Side-chain edits in a minibinder against a bacterial AraC-like protein

The target is a bacterial AraC-like protein, possibly a single domain of it: MTTFAEFESAERAAGADAVIERQWAPLTVLDTHTHPFAARALVVQGELWLAVDRDGQHGAERRLGPGDRFELARDVPHRERYGPEGATYWVARKA

The starting design is an 87-residue minibinder: SIEAKKIEKEFNDGISYIEAADHKKALKTFEKLLKRLRKKAPDLAAEVEAIYKKVKALPGLSPADVRKYRKQVVEVFFKFQDRFQPF

Modelled complex:
Amino acid sequence: MTTFAEFESAERAAGADAVIERQWAPLTVLDTHTHPFAARALVVQGELWLAVDRDGQHGAERRLGPGDRFELARDVPHRERYGPEGATYWVARKA
Amino acid sequence: SIEAKKIEKEFNDGISYIEAADHKKALKTFEKLLKRLRKKAPDLAAEVEAIYKKVKALPGLSPADVRKYRKQVVEVFFKFQDRFQPF
Repeated sequence: MTTFAEFESAERAAGADAVIERQWAPLTVLDTHTHPFAARALVVQGELWLAVDRDGQHGAERRLGPGDRFELARDVPHRERYGPEGATYWVARKA
Repeated sequence: SIEAKKIEKEFNDGISYIEAADHKKALKTFEKLLKRLRKKAPDLAAEVEAIYKKVKALPGLSPADVRKYRKQVVEVFFKFQDRFQPF
């Protein structure tokens, strides 16, 4: 079982500038957005659905639960919705 | 909040202008960002102001300047997002 310390160590060795835990409230919905940094994450509790969108077109949702990983390159449009118990993930960000 | 989303947009715009080596537009955007950010998070505004002053003192943005200052601004943006979660 990966611990936060192990996740952080590996991600910083791979070039991450920040590594944090994020907690999301039940049934949170984030419409399509971008950010100017790359993200690599490991879900540790709860569930979310992630979709990569492009040129105004909604991508298919991918369900993510504990043990699942996701990555988003900088400036990639995406959207998220969180399950009835929310979710917690650990996320490494690279500027 | 609406205010937090405007700050996020101004961060994004400023980072984009730095990446494009557009010295004048980067400075102008950071001036807008500072006005808004000072009201919301004075401590983060102080960090951005320090970067702004360094960039303003440059004759332009060399490739090394772009890499250095883009990274510094994105790191302040991390702090803003972690505190306010504007998206």

The site on the target combines strand residues, including D17, R22 and R93, with loop residues, including H33 through F37, R74 and A95. All structures and binding effects described here come from computation, not measurement. Each trial edits the binder and is compared with the reference, meaning the best design so far.

Q: What does F78A, in helix 4, do to the starting design?

A: It is expected to hurt badly. The binder's F78 rests against target A18, F37, R93 and A95. With only a methyl group there, no reliable binding arrangement emerges, suggesting that the ring is an anchor.

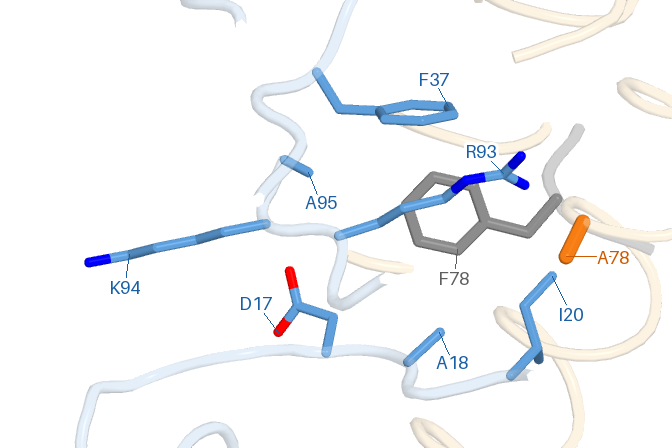
F78A near target F37, R93 and A95, with the old side chain gray, the new one orange and target residues blue. The close-ups each come from a single predicted structure, whose polar contacts are dashed; the description keeps to bonds found in a majority of the models.

Q: How does glutamine fare in the same place, as F78Q?

A: The predicted effect is strongly negative. Again the binder cannot be placed with confidence. Glutamine has more reach than alanine, but its polar amide is probably a poor substitute for a broad nonpolar face.

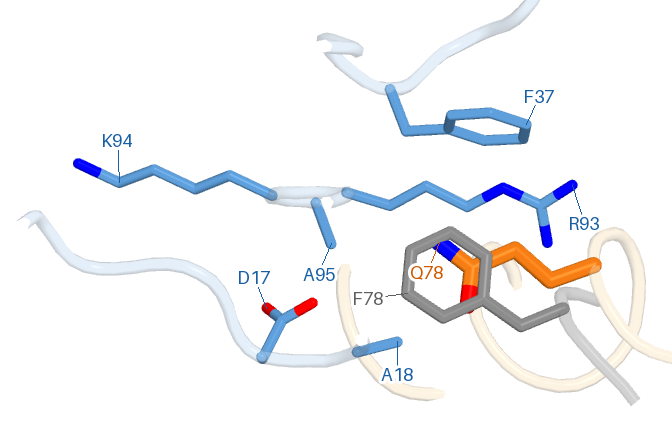
F78Q beside target A18, F37, R93 and A95.

Q: And serine, in F78S?

A: The modelled interface deteriorates severely, leaving the binder's position uncertain. Small and polar, serine presumably cannot fill the space beside target F37. The reference keeps F78.

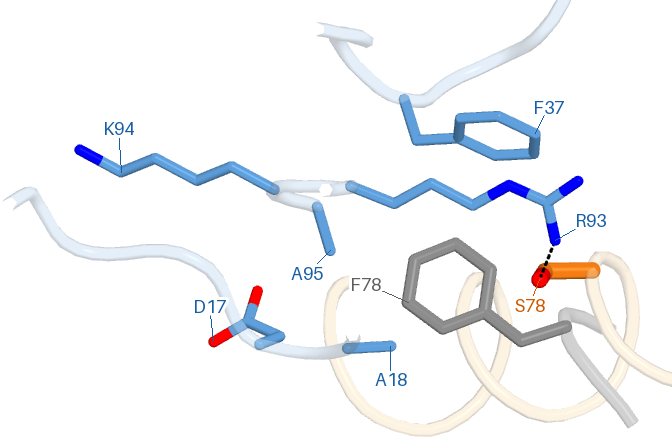
F78S with target A18, F37, R93 and A95 around it.

Q: What follows from I2K, at the start of helix 1?

A: Predicted affinity is about the same. Neither isoleucine nor lysine engages the target consistently, which may be why the added charge matters little. The edit is not kept.

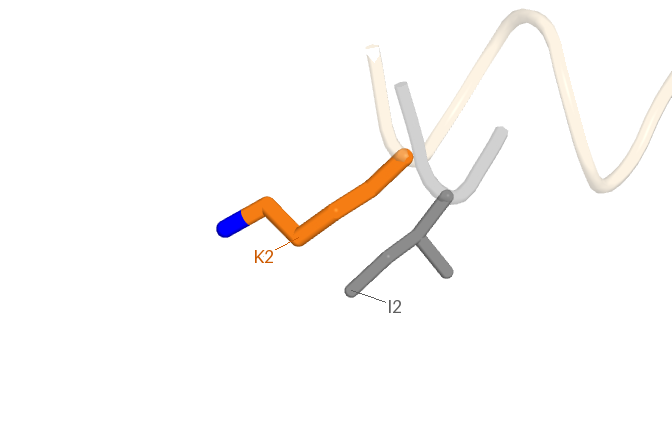
I2K, with no target residue near enough to draw.

Q: What about E8A, further along helix 1?

A: Predicted affinity increases greatly, and this variant becomes the reference. Neither residue holds a contact with the target, so the local contacts do not explain the gain. Elsewhere, binder N12 gains a hydrogen bond to the backbone of target T34, while binder V74 and Q81 meet target F37 and R22, respectively. Removing a charge, or adding helix-friendly alanine, may let the binder settle better.

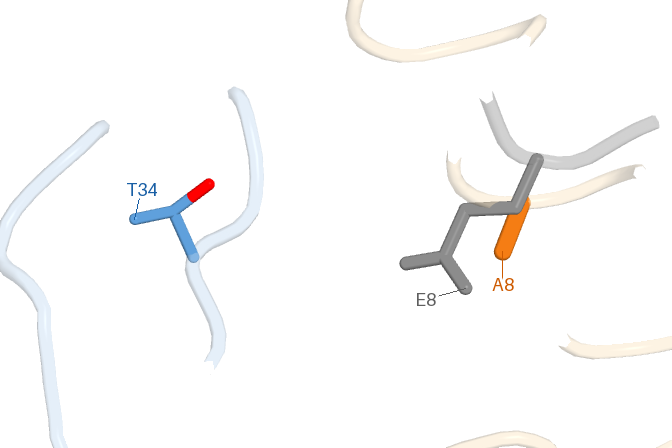
E8A shown with target T34.

Q: How does the reference respond to Q85F, in the loop after helix 4?

A: The modelled interface improves, and the edit is carried forward. Glutamine lies against target R22 and W24 and hydrogen-bonds to the backbone of target Q23, whereas phenylalanine finds no lasting partner. The binder repositions: its A8 meets target P36, its N12 moves its hydrogen bond from the backbone of target T34 to that of P36, and its R70 pairs with target D17. Binder I15 leaves target P36, and binder E19 loses its salt bridge to target R74. The benefit may come from this overall rearrangement.

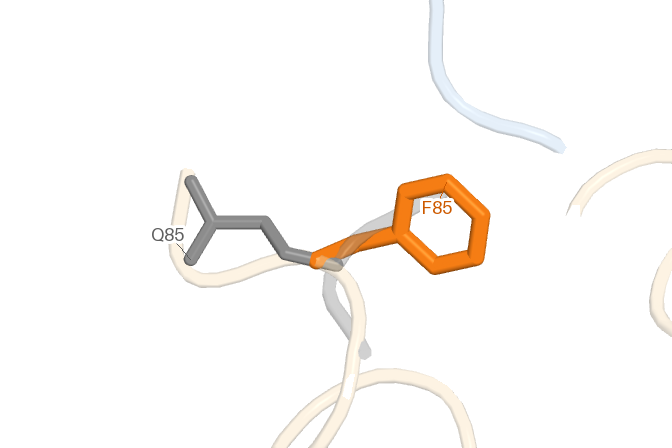
Q85F, with the old binder laid onto the new pose and no target residue close enough to draw.

Q: What happens with N12D, which turns an amide into an acid in helix 1?

A: This is expected to be a much weaker binder, so N12 stays. Aspartate forms a salt bridge with target R74, but the hydrogen bond to the backbone of target P36 disappears, as does binder A8's contact with that proline. Asparagine can donate a hydrogen bond to a backbone carbonyl and charged aspartate cannot. The new charge pair apparently fails to compensate.

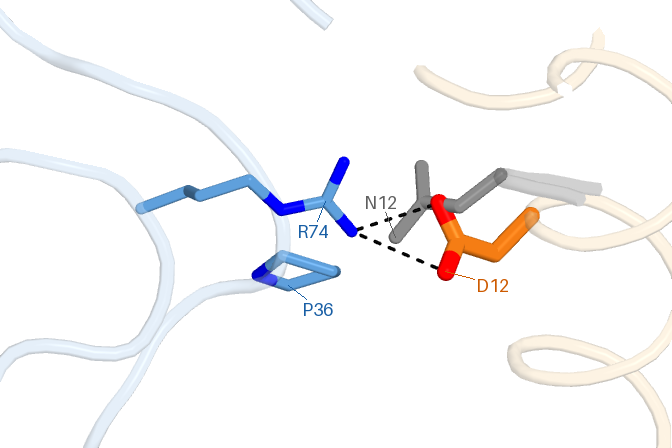
N12D near target P36 and R74.

Q: What of an acid turned into an amide, D82Q in helix 4?

A: Predicted affinity decreases sharply, and the edit is dropped. The salt bridge with target R93 dwindles to a glancing contact. Binder N12, F78 and F85 gain contacts with target R74, D17 and P36, respectively, yet the negative charge facing R93 seems to be worth more.

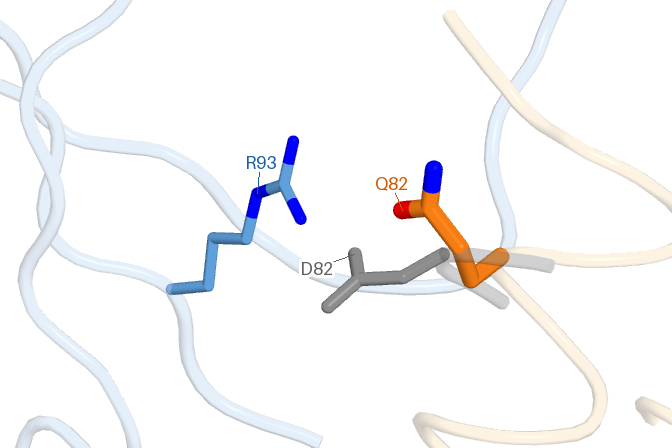
D82Q beside target R93.

Q: Does K54E, a charge reversal in helix 3, change anything?

A: The predicted effect is neutral, and the reference stands. Neither side chain has a regular partner on the target, consistent with a position outside the interface.

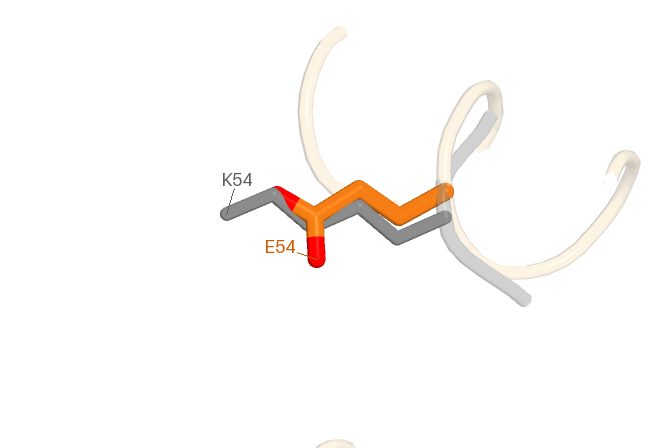
K54E, with no target residue within drawing distance.

Q: What comes of Q81A, in helix 4?

A: It is expected to help, and it joins the reference. Glutamine touches target P36 and F37, while alanine keeps only F37. Binder N12 trades its hydrogen bond to target P36 for contact with target R74, and binder F78 trades target A18 for D17. Binder F85 reaches target H35, while the backbone of binder F87 loses its hydrogen bond to that histidine. A small nonpolar residue may let its neighbours fit better, though no single contact accounts for the result.

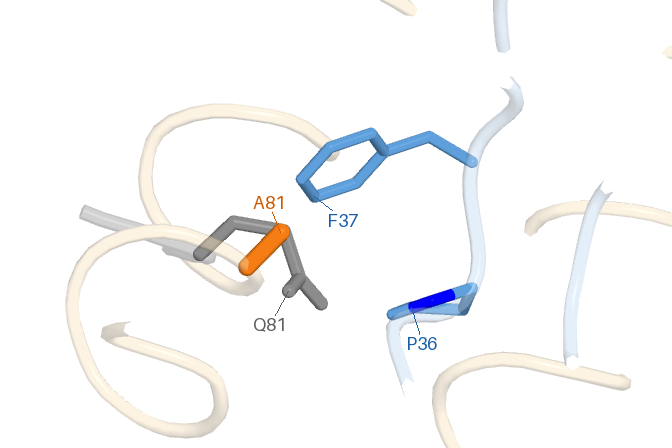
Q81A next to target P36 and F37.

Q: What does F87S do at the binder's tail end?

A: Predicted affinity holds roughly level, and F87 stays. The ring lies against target W24, L30 and H33, of which serine retains only H33. The backbone hydrogen bond to target R22 survives, and binder N12 regains its bond to the backbone of target P36, perhaps offsetting the lost packing.

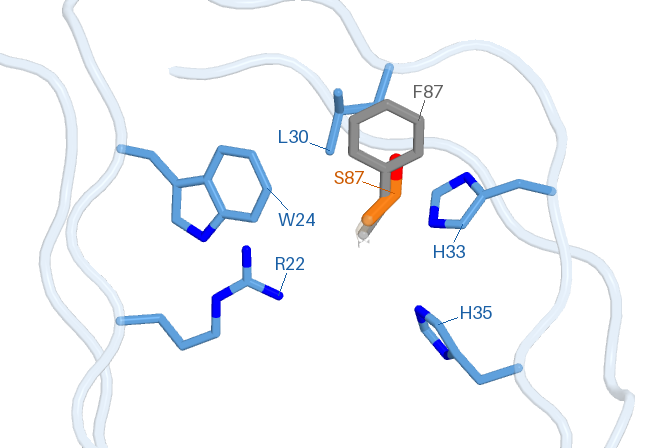
F87S among target R22, W24, L30 and H33.

Q: How does a larger ring fare in helix 4, with F78W?

A: The modelled interface deteriorates, so the edit is set aside. Tryptophan keeps phenylalanine's contacts with target D17, F37, R93 and A95, and adds A18 and K94. Touching more need not mean fitting better. Together with the smaller replacements, this suggests a space suited to phenylalanine's size and shape.

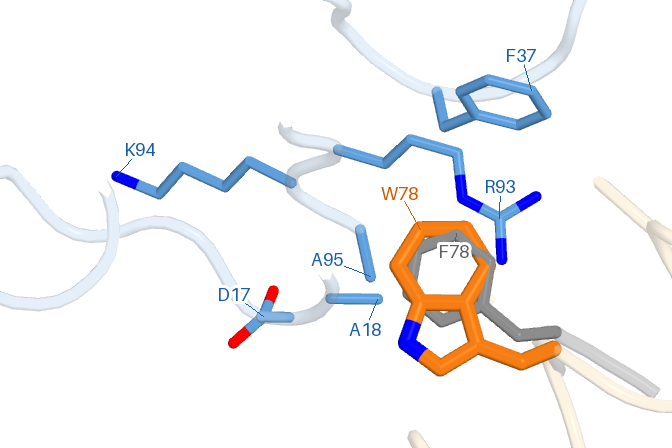
F78W surrounded by target D17, A18, F37, R93, K94 and A95.

Q: What if the tail ends in glutamine, through F87Q?

A: Little change in binding is expected, and the reference is retained. Glutamine loses target W24 but still touches L30 and H33, adding a hydrogen bond to the latter. The backbone bond to target R22 persists as it does with serine, which may explain this position's tolerance.

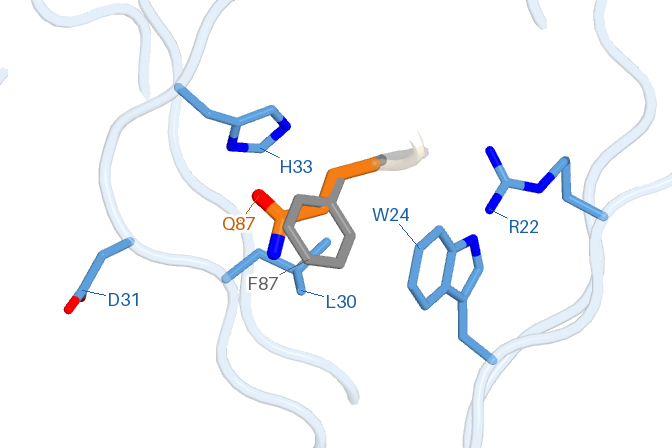
F87Q near target R22, W24, L30 and H33.

Q: Where does K5T, in helix 1, leave the design?

A: The modelled interface is about as good as before, and the edit is not adopted. Lysine only grazes target T34 and threonine makes no persistent contact, so there seems little to lose.

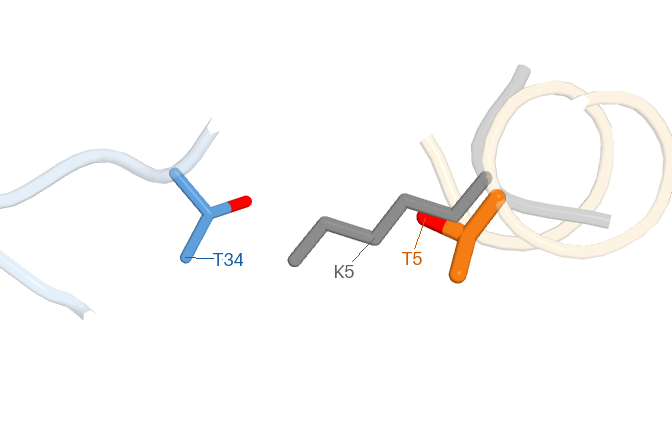
K5T shown with target T34.

Q: What is the effect of F85D, which puts an acid in the tail loop?

A: The predicted effect is negative, and F85 remains. In the current reference, the ring sits against target H35 and P36, whereas aspartate merely brushes them and T34. Binder F87 also loses target W24 and L30. Binder N12 regains its bond to the backbone of target P36 and binder F78 recovers target A18, apparently without repaying the loss.

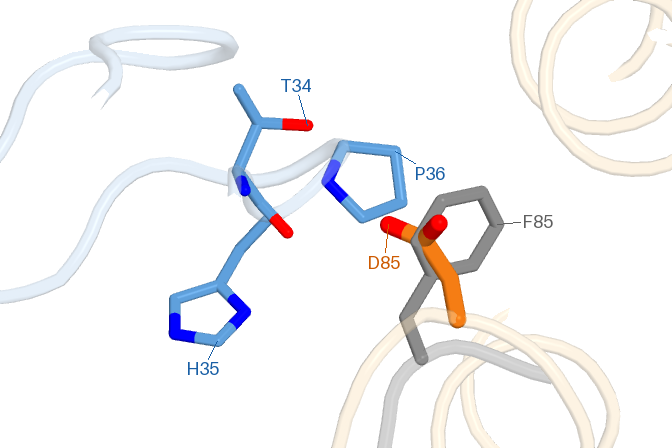
F85D beside target T34, H35 and P36.

Q: And the longer acid, F85E?

A: This too is expected to be a weaker binder, and it is not kept. Glutamate only skims target H35, and binder F87 loses target W24, while binder N12 and F78 make the same gains as with aspartate. Since glutamine also ranks below phenylalanine, this position seems to prefer a nonpolar ring to a polar side chain.

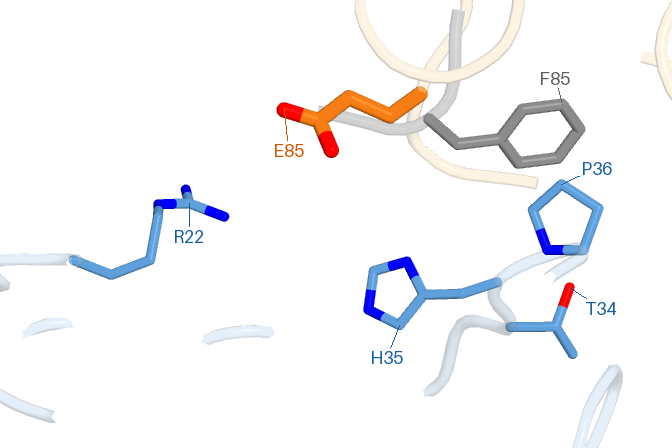
F85E near target R22, T34, H35 and P36.

The best design overall is E8A+Q85F+Q81A, which has a confidently modelled interface and is expected to be a much stronger binder than the start: SIEAKKIAKEFNDGISYIEAADHKKALKTFEKLLKRLRKKAPDLAAEVEAIYKKVKALPGLSPADVRKYRKQVVEVFFKFADRFFPF

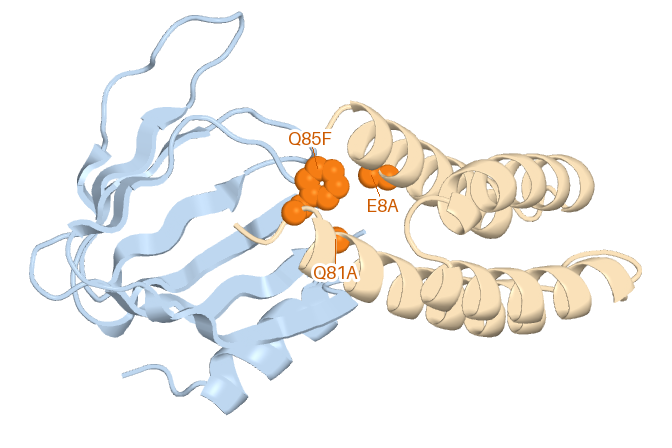
The final complex, with the target pale blue, the binder pale orange and the side chains of E8A+Q85F+Q81A as orange spheres.

The predictions favor an interface built around binder helix 4. Phenylalanine at 78 fits against target D17, F37, R93 and A95, supported by nonpolar binder V74 and F77, with a small alanine at 81 beside target F37. Complementary charges flank this patch: binder D82 pairs with target R93, and binder R70, which no trial tests, pairs with target D17.

In binder helix 1, they favor alanine at 8, against target P36, and neutral asparagine at 12. In the tail, they favor phenylalanine at 85, against target H35 and P36, while the backbone of binder residues 86 and 87 hydrogen-bonds to target R22. Binder positions 2, 5, 54 and 87 tolerate the replacements tried. The changes to avoid, on these predictions, are shrinking or enlarging F78, neutralizing D82, and placing an acid at 8, 12 or 85.